The starting design is an antibody Fv seated against a precorrin-2 dehydrogenase/sirohydrochlorin ferrochelatase family protein from Sulfurihydrogenibium azorense.

Target: MNPFPIILNIRDKKFLVIGGGKVATEKIKRLLIFTKNITILSPDLTSELKEIVDKEHLTYISQKYAPELISDYDIIIVAVNDIELQKKIYQYAKKITSYVTL

Starting design: VH: QVQLVQSGAEVKKPGSSVKVSCKASGGSISNHALSWVRQAPGQGLEWMGGIIPLLGKINYAQKFQGRVTITADESTSTAYMELSSLRSEDTAVYYCARLLNIRVYTSVSDPDDSEIWGQGTTVTVSS VL: QSALTQPASVSASPGQSITISCTGTSSEVENLYLVSWYQQHPGKAPKLLIFDGKPQPSGVSHRFSGSKSGNTASLTISGLQAEDEADYYCASLAKKYRVVFGTGTKVTVL

Structure prediction before any mutation:
Amino acid sequence: MNPFPIILNIRDKKFLVIGGGKVATEKIKRLLIFTKNITILSPDLTSELKEIVDKEHLTYISQKYAPELISDYDIIIVAVNDIELQKKIYQYAKKITSYVTL
Amino acid sequence: QVQLVQSGAEVKKPGSSVKVSCKASGGSISNHALSWVRQAPGQGLEWMGGIIPLLGKINYAQKFQGRVTITADESTSTAYMELSSLRSEDTAVYYCARLLNIRVYTSVSDPDDSEIWGQGTTVTVSS
Amino acid sequence: QSALTQPASVSASPGQSITISCTGTSSEVENLYLVSWYQQHPGKAPKLLIFDGKPQPSGVSHRFSGSKSGNTASLTISGLQAEDEADYYCASLAKKYRVVFGTGTKVTVL
């Protein structure tokens, strides 16, 4: 199956990043080029990501994952480092939103 | 330490409305989720709804949908709960609370991790 | 009908242990997430004892512990004391950022 490229306007989109480690930090740095409408769900954050949250005034939900916390977002980025948790989150998130990525 | 200070007791007639305030002393109301919980005499705790200003969300328990309105005024650090079409069954103590079930921040430098309850507001509905 | 069901009352003698169950009974709380346990003495606001299976650091005795299995959470009070006589409530995160409280359990110390 050949990929089909599209151009997506993300300026009005609400992003949820699940995870607060190194992978989440790098994805948020790239995402900040395009939007500040970013919410982070993680019990803890890297030192660098804490600085970014404070500097950019990002929204941070300081809790472990629960499916009740991830509704009402346009795009969900799963950036946890636990493979089994990642699979669980990804499968649920696909049921409730149009765009989910790893 | 932040404290939640509620407005005083009220006596209301059936069919009227009541508006209870909840002021965050020593902090901002808009930086945290805030819930309203009531307890009728001799009865259990009942979550009515909550506001999460940073997420732009206001959620109500299904039982109260259509009768309850929750608002917040950031400039005065005060939240409000208004309950309309009052009945005698609405006689209760009404609490505002920051419940740990939902914690939302815009700064990680000094997050408030404690659960906080207001002192409660007694509302009596009698003819 | 509450989505979280608790026994109406539990009693035991001083020094004994009791367990209070909290069971999800609707699709709104199919899985119990971020469960809280509260103690409430007459005329007082509820006091948080346990959040997500862990006791609050300040002012909560090691005699209180929480656990969860499936759609049931449990509060255990070991070494029961007279001051433990109170009402106890569970609460759970529910869908759409809602919270649901349990029906409540009156604990009597004999």

Every structure here is modelled and every binding effect is predicted from those models, with nothing measured. Binder residues carry H: or L: for the heavy or light chain, target residues carry no prefix, and numbering runs sequentially along each chain.

CDR-H3 lies along a target strand, pairing the backbones of H:Arg103 and H:Tyr105 with Ser62 and Tyr60, and reaches on to the helix bearing Asp54. The light chain covers Ala66 through Leu69. Salt bridges join H:Lys57 to Asp72 and L:Asp52 to Lys64. Each candidate is made from, and compared with, the incumbent, the best design so far.

L:Ala94, in CDR-L3, only grazes Glu68. Would you expect L:Ala94Lys to hurt or help binding?

Result: It is predicted to hurt. The candidate has no reliable pose, so contacts cannot explain why a lysine near an acid brings no reward.

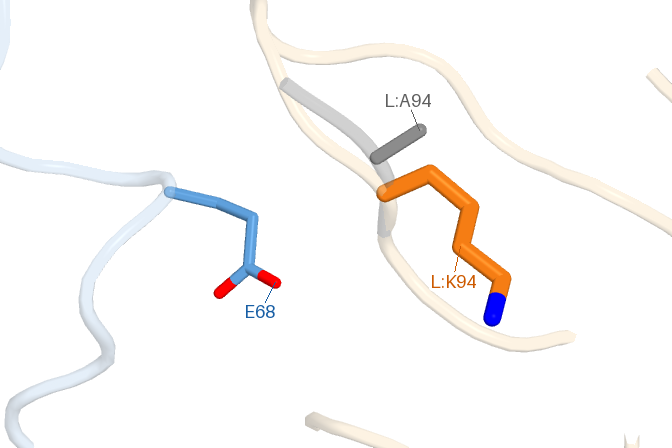
L:Ala94Lys is shown with the old side chain gray, the new one orange and the target's Glu68 blue. Dashes in these pictures mark polar contacts in a single prediction; the description keeps to bonds found in a majority of the models.

H:Ile102, in CDR-H3, brushes Gln63. Gain, loss or no change from H:Ile102Ser?

Result: A predicted loss. The binder's placement becomes uncertain. Perhaps isoleucine's bulk supports the loop in a way that a small polar serine cannot.

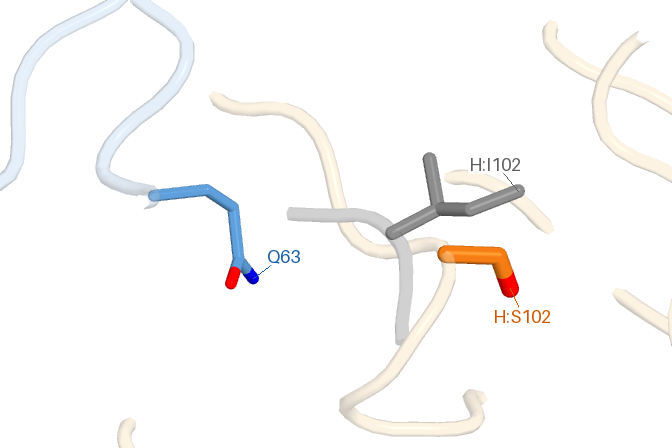
H:Ile102Ser is shown beside Gln63.

In CDR-H3, H:Val108 rests against Lys50 and Tyr60 and makes a backbone hydrogen bond to Asp54. In CDR-L3, L:Leu93 lies against Glu68 and Leu69. Does H:Val108Asn/L:Leu93Val reduce predicted affinity?

Result: Yes, it reduces it. No dependable pose emerges. Either the added polarity or the shortened side chain could spoil packing, and the pair does not separate them.

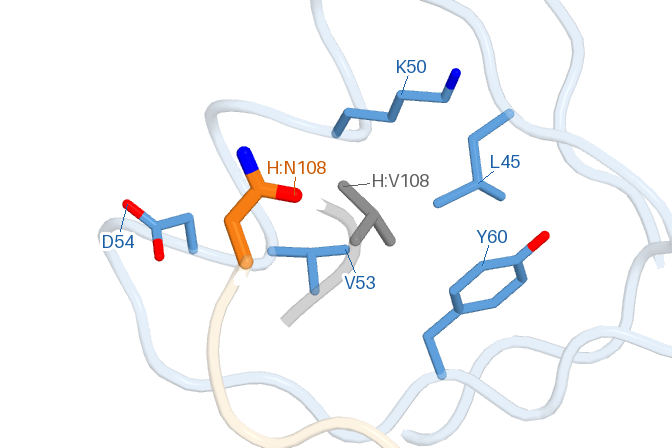
H:Val108Asn is shown among Leu45, Lys50, Val53, Asp54 and Tyr60.

Take that valine again, together with CDR-L3's L:Lys96, which scarcely reaches Glu68. In which direction does H:Val108Asp/L:Lys96His push predicted binding?

Result: Downward. The pose is unresolved. Aspartate may be repelled by Asp54, though losing lysine's charge near Glu68 could also matter.

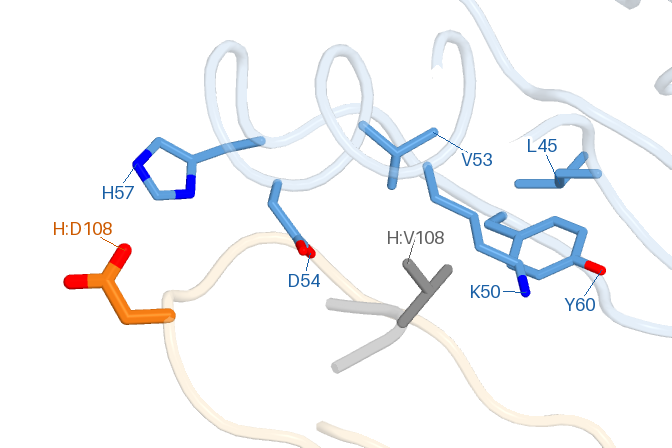
H:Val108Asp is overlaid on the incumbent's pose near Lys50, Asp54 and Tyr60.

In CDR-H3, H:Ser109 hydrogen-bonds to Asp54, while H:Ile102 has its faint contact with Gln63. Does H:Ile102Pro/H:Ser109Val weaken or strengthen modelled binding?

Result: It weakens it. The complex cannot be modelled with confidence. Proline restricts the backbone and valine lacks serine's hydroxyl, so either might be responsible.

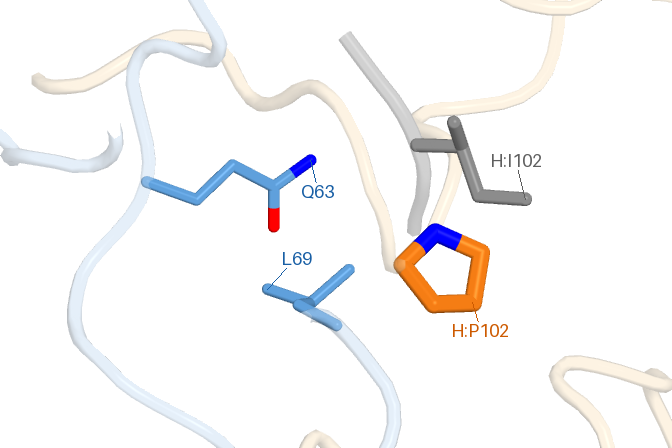
H:Ile102Pro is overlaid on the incumbent's pose beside Gln63 and Leu69.

H:Leu54, in CDR-H2, skims Thr59. L:Tyr97, in CDR-L3, leans on Leu69 and hydrogen-bonds to its backbone. Is H:Leu54Phe/L:Tyr97Val likely to gain or lose affinity?

Result: It is predicted to lose affinity. There is no trustworthy pose to inspect. Removing tyrosine's ring and hydroxyl is a plausible cause, but the phenylalanine may contribute.

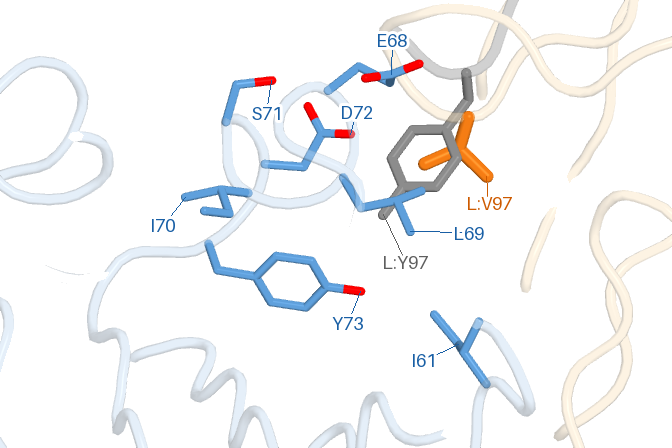
L:Tyr97Val is shown with Ile61 and the stretch from Glu68 to Tyr73.

Return to L:Leu93, against Glu68 and Leu69. Does L:Leu93Ile alone hurt or help predicted binding?

Result: It hurts. The binding geometry is left in doubt. Isoleucine, like the earlier valine, branches next to the backbone, which suggests that leucine's shape matters beyond its hydrophobicity.

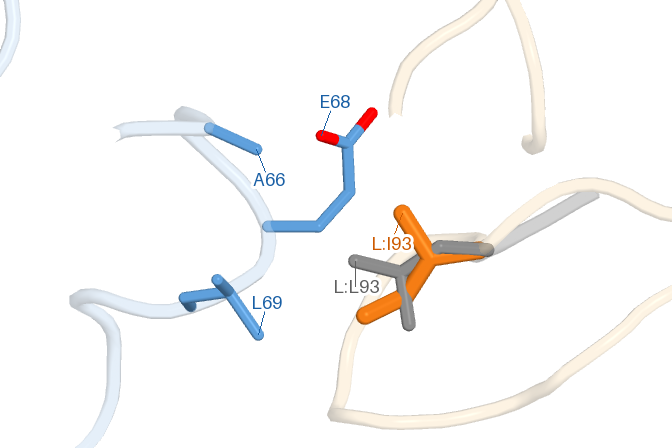
L:Leu93Ile is shown with Ala66, Glu68 and Leu69.

L:Tyr33, in CDR-L1, lies across Ala66, Pro67 and Glu68. Gain, loss or no change from L:Tyr33Arg?

Result: A computed loss. No convincing pose is found. A broad ring probably suits this alanine and proline surface better than a flexible cation does, even with glutamate nearby.

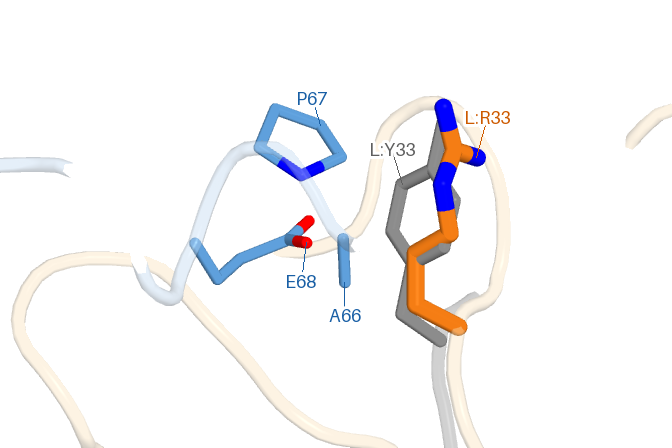
L:Tyr33Arg is shown with Ala66, Pro67 and Glu68.

H:Val104 sits between the strand-pairing residues of CDR-H3 and presses against Ile61. Does H:Val104Phe reduce predicted affinity?

Result: Yes, it reduces it. The binder has no settled placement, possibly because the ring is too large for a spot where the backbones run so close.

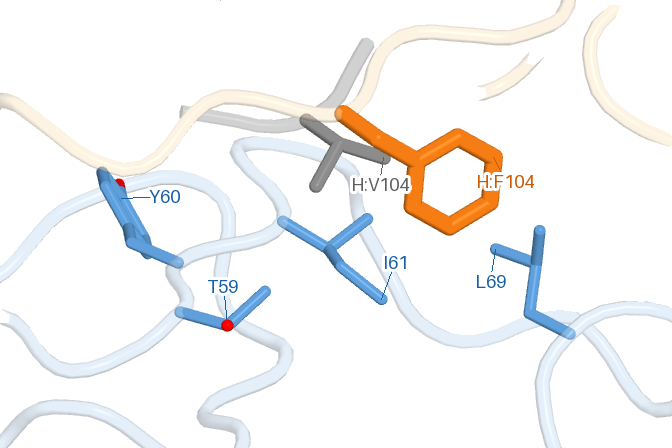
H:Val104Phe is shown with Thr59, Tyr60, Ile61 and Leu69.

H:Pro111, further along CDR-H3, has no consistent contact with the target. In which direction does H:Pro111Ile push predicted binding?

Result: Upward, by a large margin, and this candidate replaces the starting design as incumbent. H:Ile111 packs against Tyr60, which H:Val108 relinquishes. Elsewhere, H:Ile102 now meets Leu69, H:Thr106 meets His57, and H:Arg103 hydrogen-bonds to Gln63. The swap likely provides hydrophobic cover for the aromatic ring while freeing the loop to settle along the target.

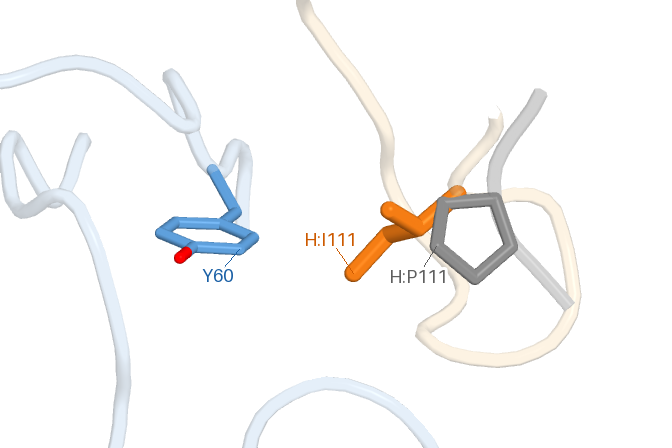
H:Pro111Ile is shown beside Tyr60.

L:Glu28, in CDR-L1, makes no lasting target contact, whereas L:Tyr97 holds Leu69 by packing and a hydrogen bond. Does L:Glu28Trp/L:Tyr97Phe weaken or strengthen modelled binding?

Result: It weakens it. Tryptophan finds no steady partner, and phenylalanine keeps the packing without the bond. The contacts of H:Ile102 with Leu69 and H:Thr106 with His57 also disappear. Both swaps at L:Tyr97 point to a useful hydroxyl, though neither isolates it.

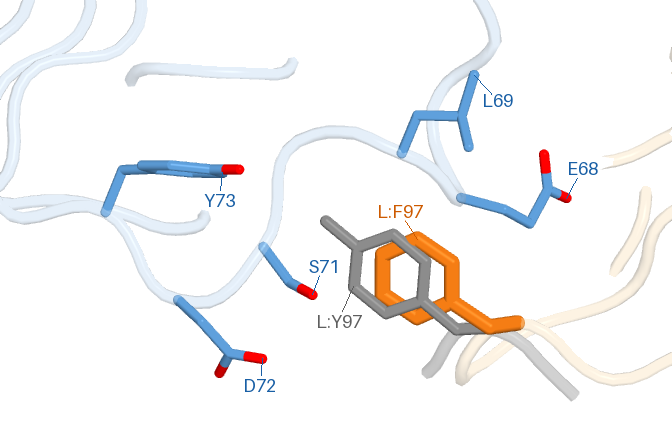
L:Tyr97Phe is shown with Glu68, Leu69, Ser71, Asp72 and Tyr73.

H:Val104 still rests on Ile61 in the incumbent. Is H:Val104Ser likely to gain or lose affinity?

Result: It is predicted to lose a great deal. No reliable pose remains. Serine presumably offers too little nonpolar surface to cover Ile61.

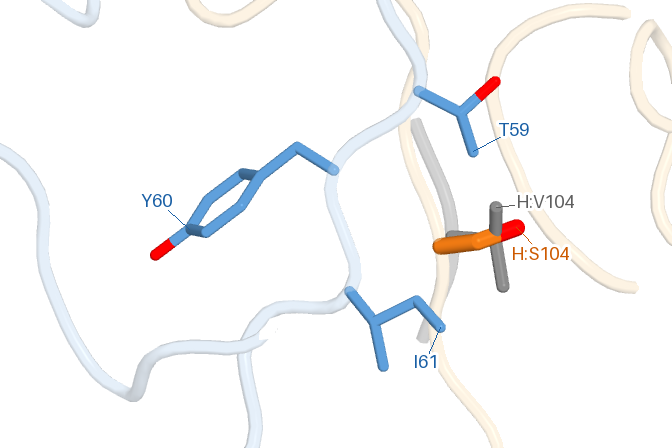
H:Val104Ser is shown with Thr59, Tyr60 and Ile61.

H:Asn101, in CDR-H3, makes a backbone hydrogen bond to Gln63. Does H:Asn101His hurt or help predicted binding?

Result: It helps, and the swap joins H:Pro111Ile in the incumbent. Histidine only brushes Gln63 and Leu69, and the bond from H:Arg103 to Gln63 drops out of this model. These contacts do not explain the gain.

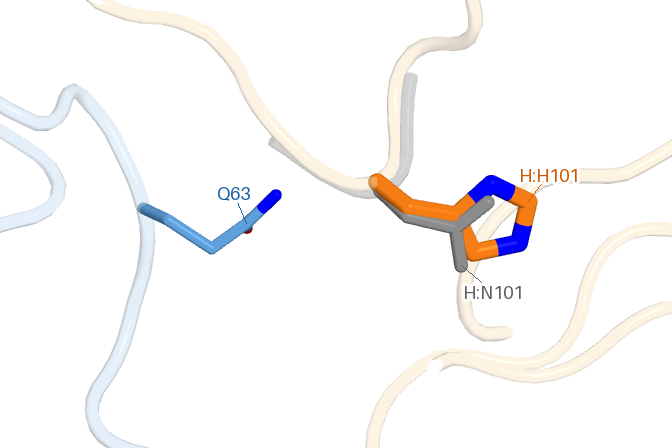
H:Asn101His is shown beside Gln63.

H:Pro53, in CDR-H2, has no regular target partner. H:Val108 now lies against Lys50 and Asp54, retaining its backbone bond to the latter. Gain, loss or no change from H:Pro53Leu/H:Val108Ile?

Result: A predicted gain, and both swaps enter the incumbent. H:Ile108 keeps those contacts and also reaches Val53, while H:Leu53 makes no steady contact and L:Phe51 loses its packing against Gln63. A longer nonpolar side chain may fit this helix face better, consistent with the losses involving asparagine and aspartate. Still, an indirect effect of H:Leu53 cannot be excluded.

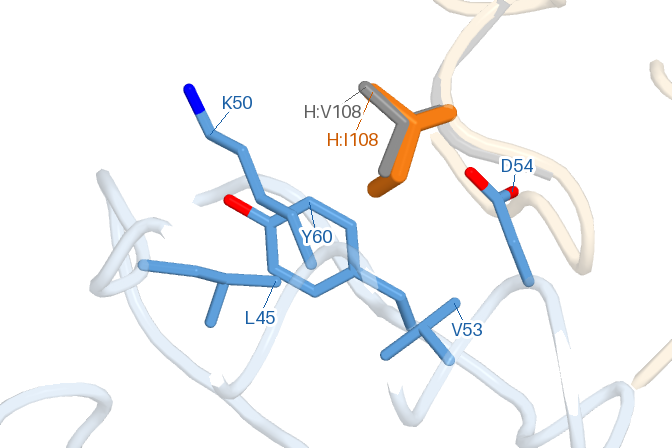
H:Val108Ile is shown among Leu45, Lys50, Val53, Asp54 and Tyr60.

H:Arg103 hydrogen-bonds to the backbone of Ser62 and, in this incumbent, once more to Gln63. H:Ile111 covers Tyr60. Does H:Arg103Tyr/H:Ile111Tyr reduce predicted affinity?

Result: Yes, it reduces it greatly. The pose becomes uncertain. Tyrosine may fail to replace arginine's side-chain bonding, crowd the space beside Tyr60, or both.

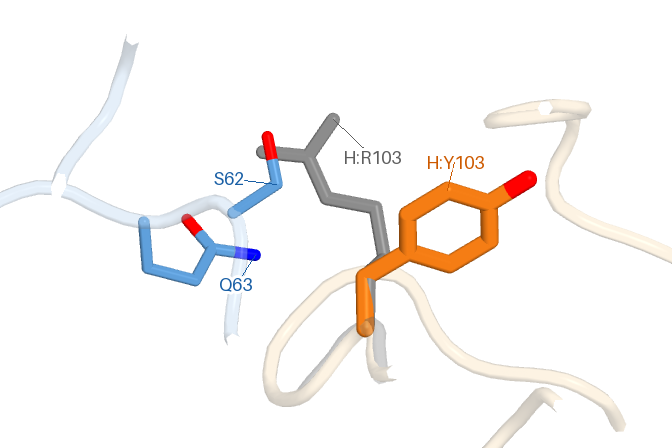
H:Arg103Tyr is shown with Ser62 and Gln63.

Consider H:Val104 again, packed against Ile61. In which direction does H:Val104Leu push predicted binding?

Result: Sharply downward. Leucine still touches Ile61, but CDR-H2's H:Leu55 no longer does. Taken with phenylalanine and serine, this suggests a need for a compact, strand-favoring hydrophobic residue that leaves room for its neighbor.

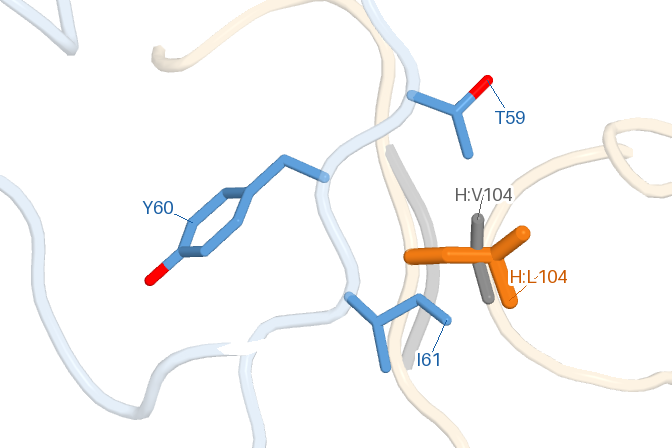
H:Val104Leu is shown with Thr59, Tyr60 and Ile61.

The best design overall carries H:Pro53Leu/H:Asn101His/H:Val108Ile/H:Pro111Ile, with the light chain unchanged. Its interface is modelled with confidence, and it is predicted to bind far better than the start.

Final design: VH: QVQLVQSGAEVKKPGSSVKVSCKASGGSISNHALSWVRQAPGQGLEWMGGIILLLGKINYAQKFQGRVTITADESTSTAYMELSSLRSEDTAVYYCARLLHIRVYTSISDIDDSEIWGQGTTVTVSS VL: QSALTQPASVSASPGQSITISCTGTSSEVENLYLVSWYQQHPGKAPKLLIFDGKPQPSGVSHRFSGSKSGNTASLTISGLQAEDEADYYCASLAKKYRVVFGTGTKVTVL

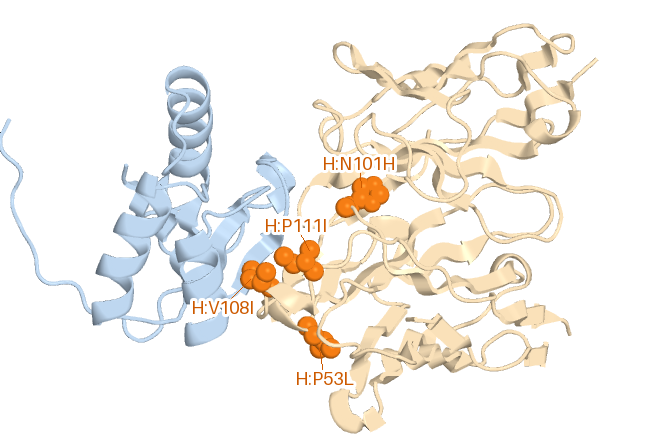
The whole final complex is shown with the target pale blue, the binder pale orange and the changed side chains as orange spheres.

So what does this target want from a binder? The predictions favor a CDR-H3 that pairs backbones with Tyr60 and Ser62, with H:Arg103 supplying side-chain hydrogen bonds and a compact H:Val104 sharing Ile61 with H:Leu55. Around that core they favor aliphatic side chains: H:Ile111 on Tyr60, the clearest single gain, along with H:Ile102 on Leu69 and H:Ile108 on the helix at Lys50, Val53 and Asp54. H:His101 is preferred to asparagine for unclear reasons, and its backbone bond to Gln63 is present in the final model.

On the light chain, they favor keeping the ring of L:Tyr33 over Pro67, the shape of L:Leu93 against Glu68 and Leu69, and probably the hydroxyl of L:Tyr97. The salt bridges from H:Lys57 to Asp72 and L:Asp52 to Lys64 persist, though no swap tests them.

The predictions argue against adding positive charge near Glu68 at L:Tyr33 or L:Ala94, enlarging H:Val104, or putting serine in place of H:Val104 or H:Ile102. Less certainly, since the evidence comes from paired swaps, they also discourage polar residues at H:108 and tyrosine at H:103 or H:111.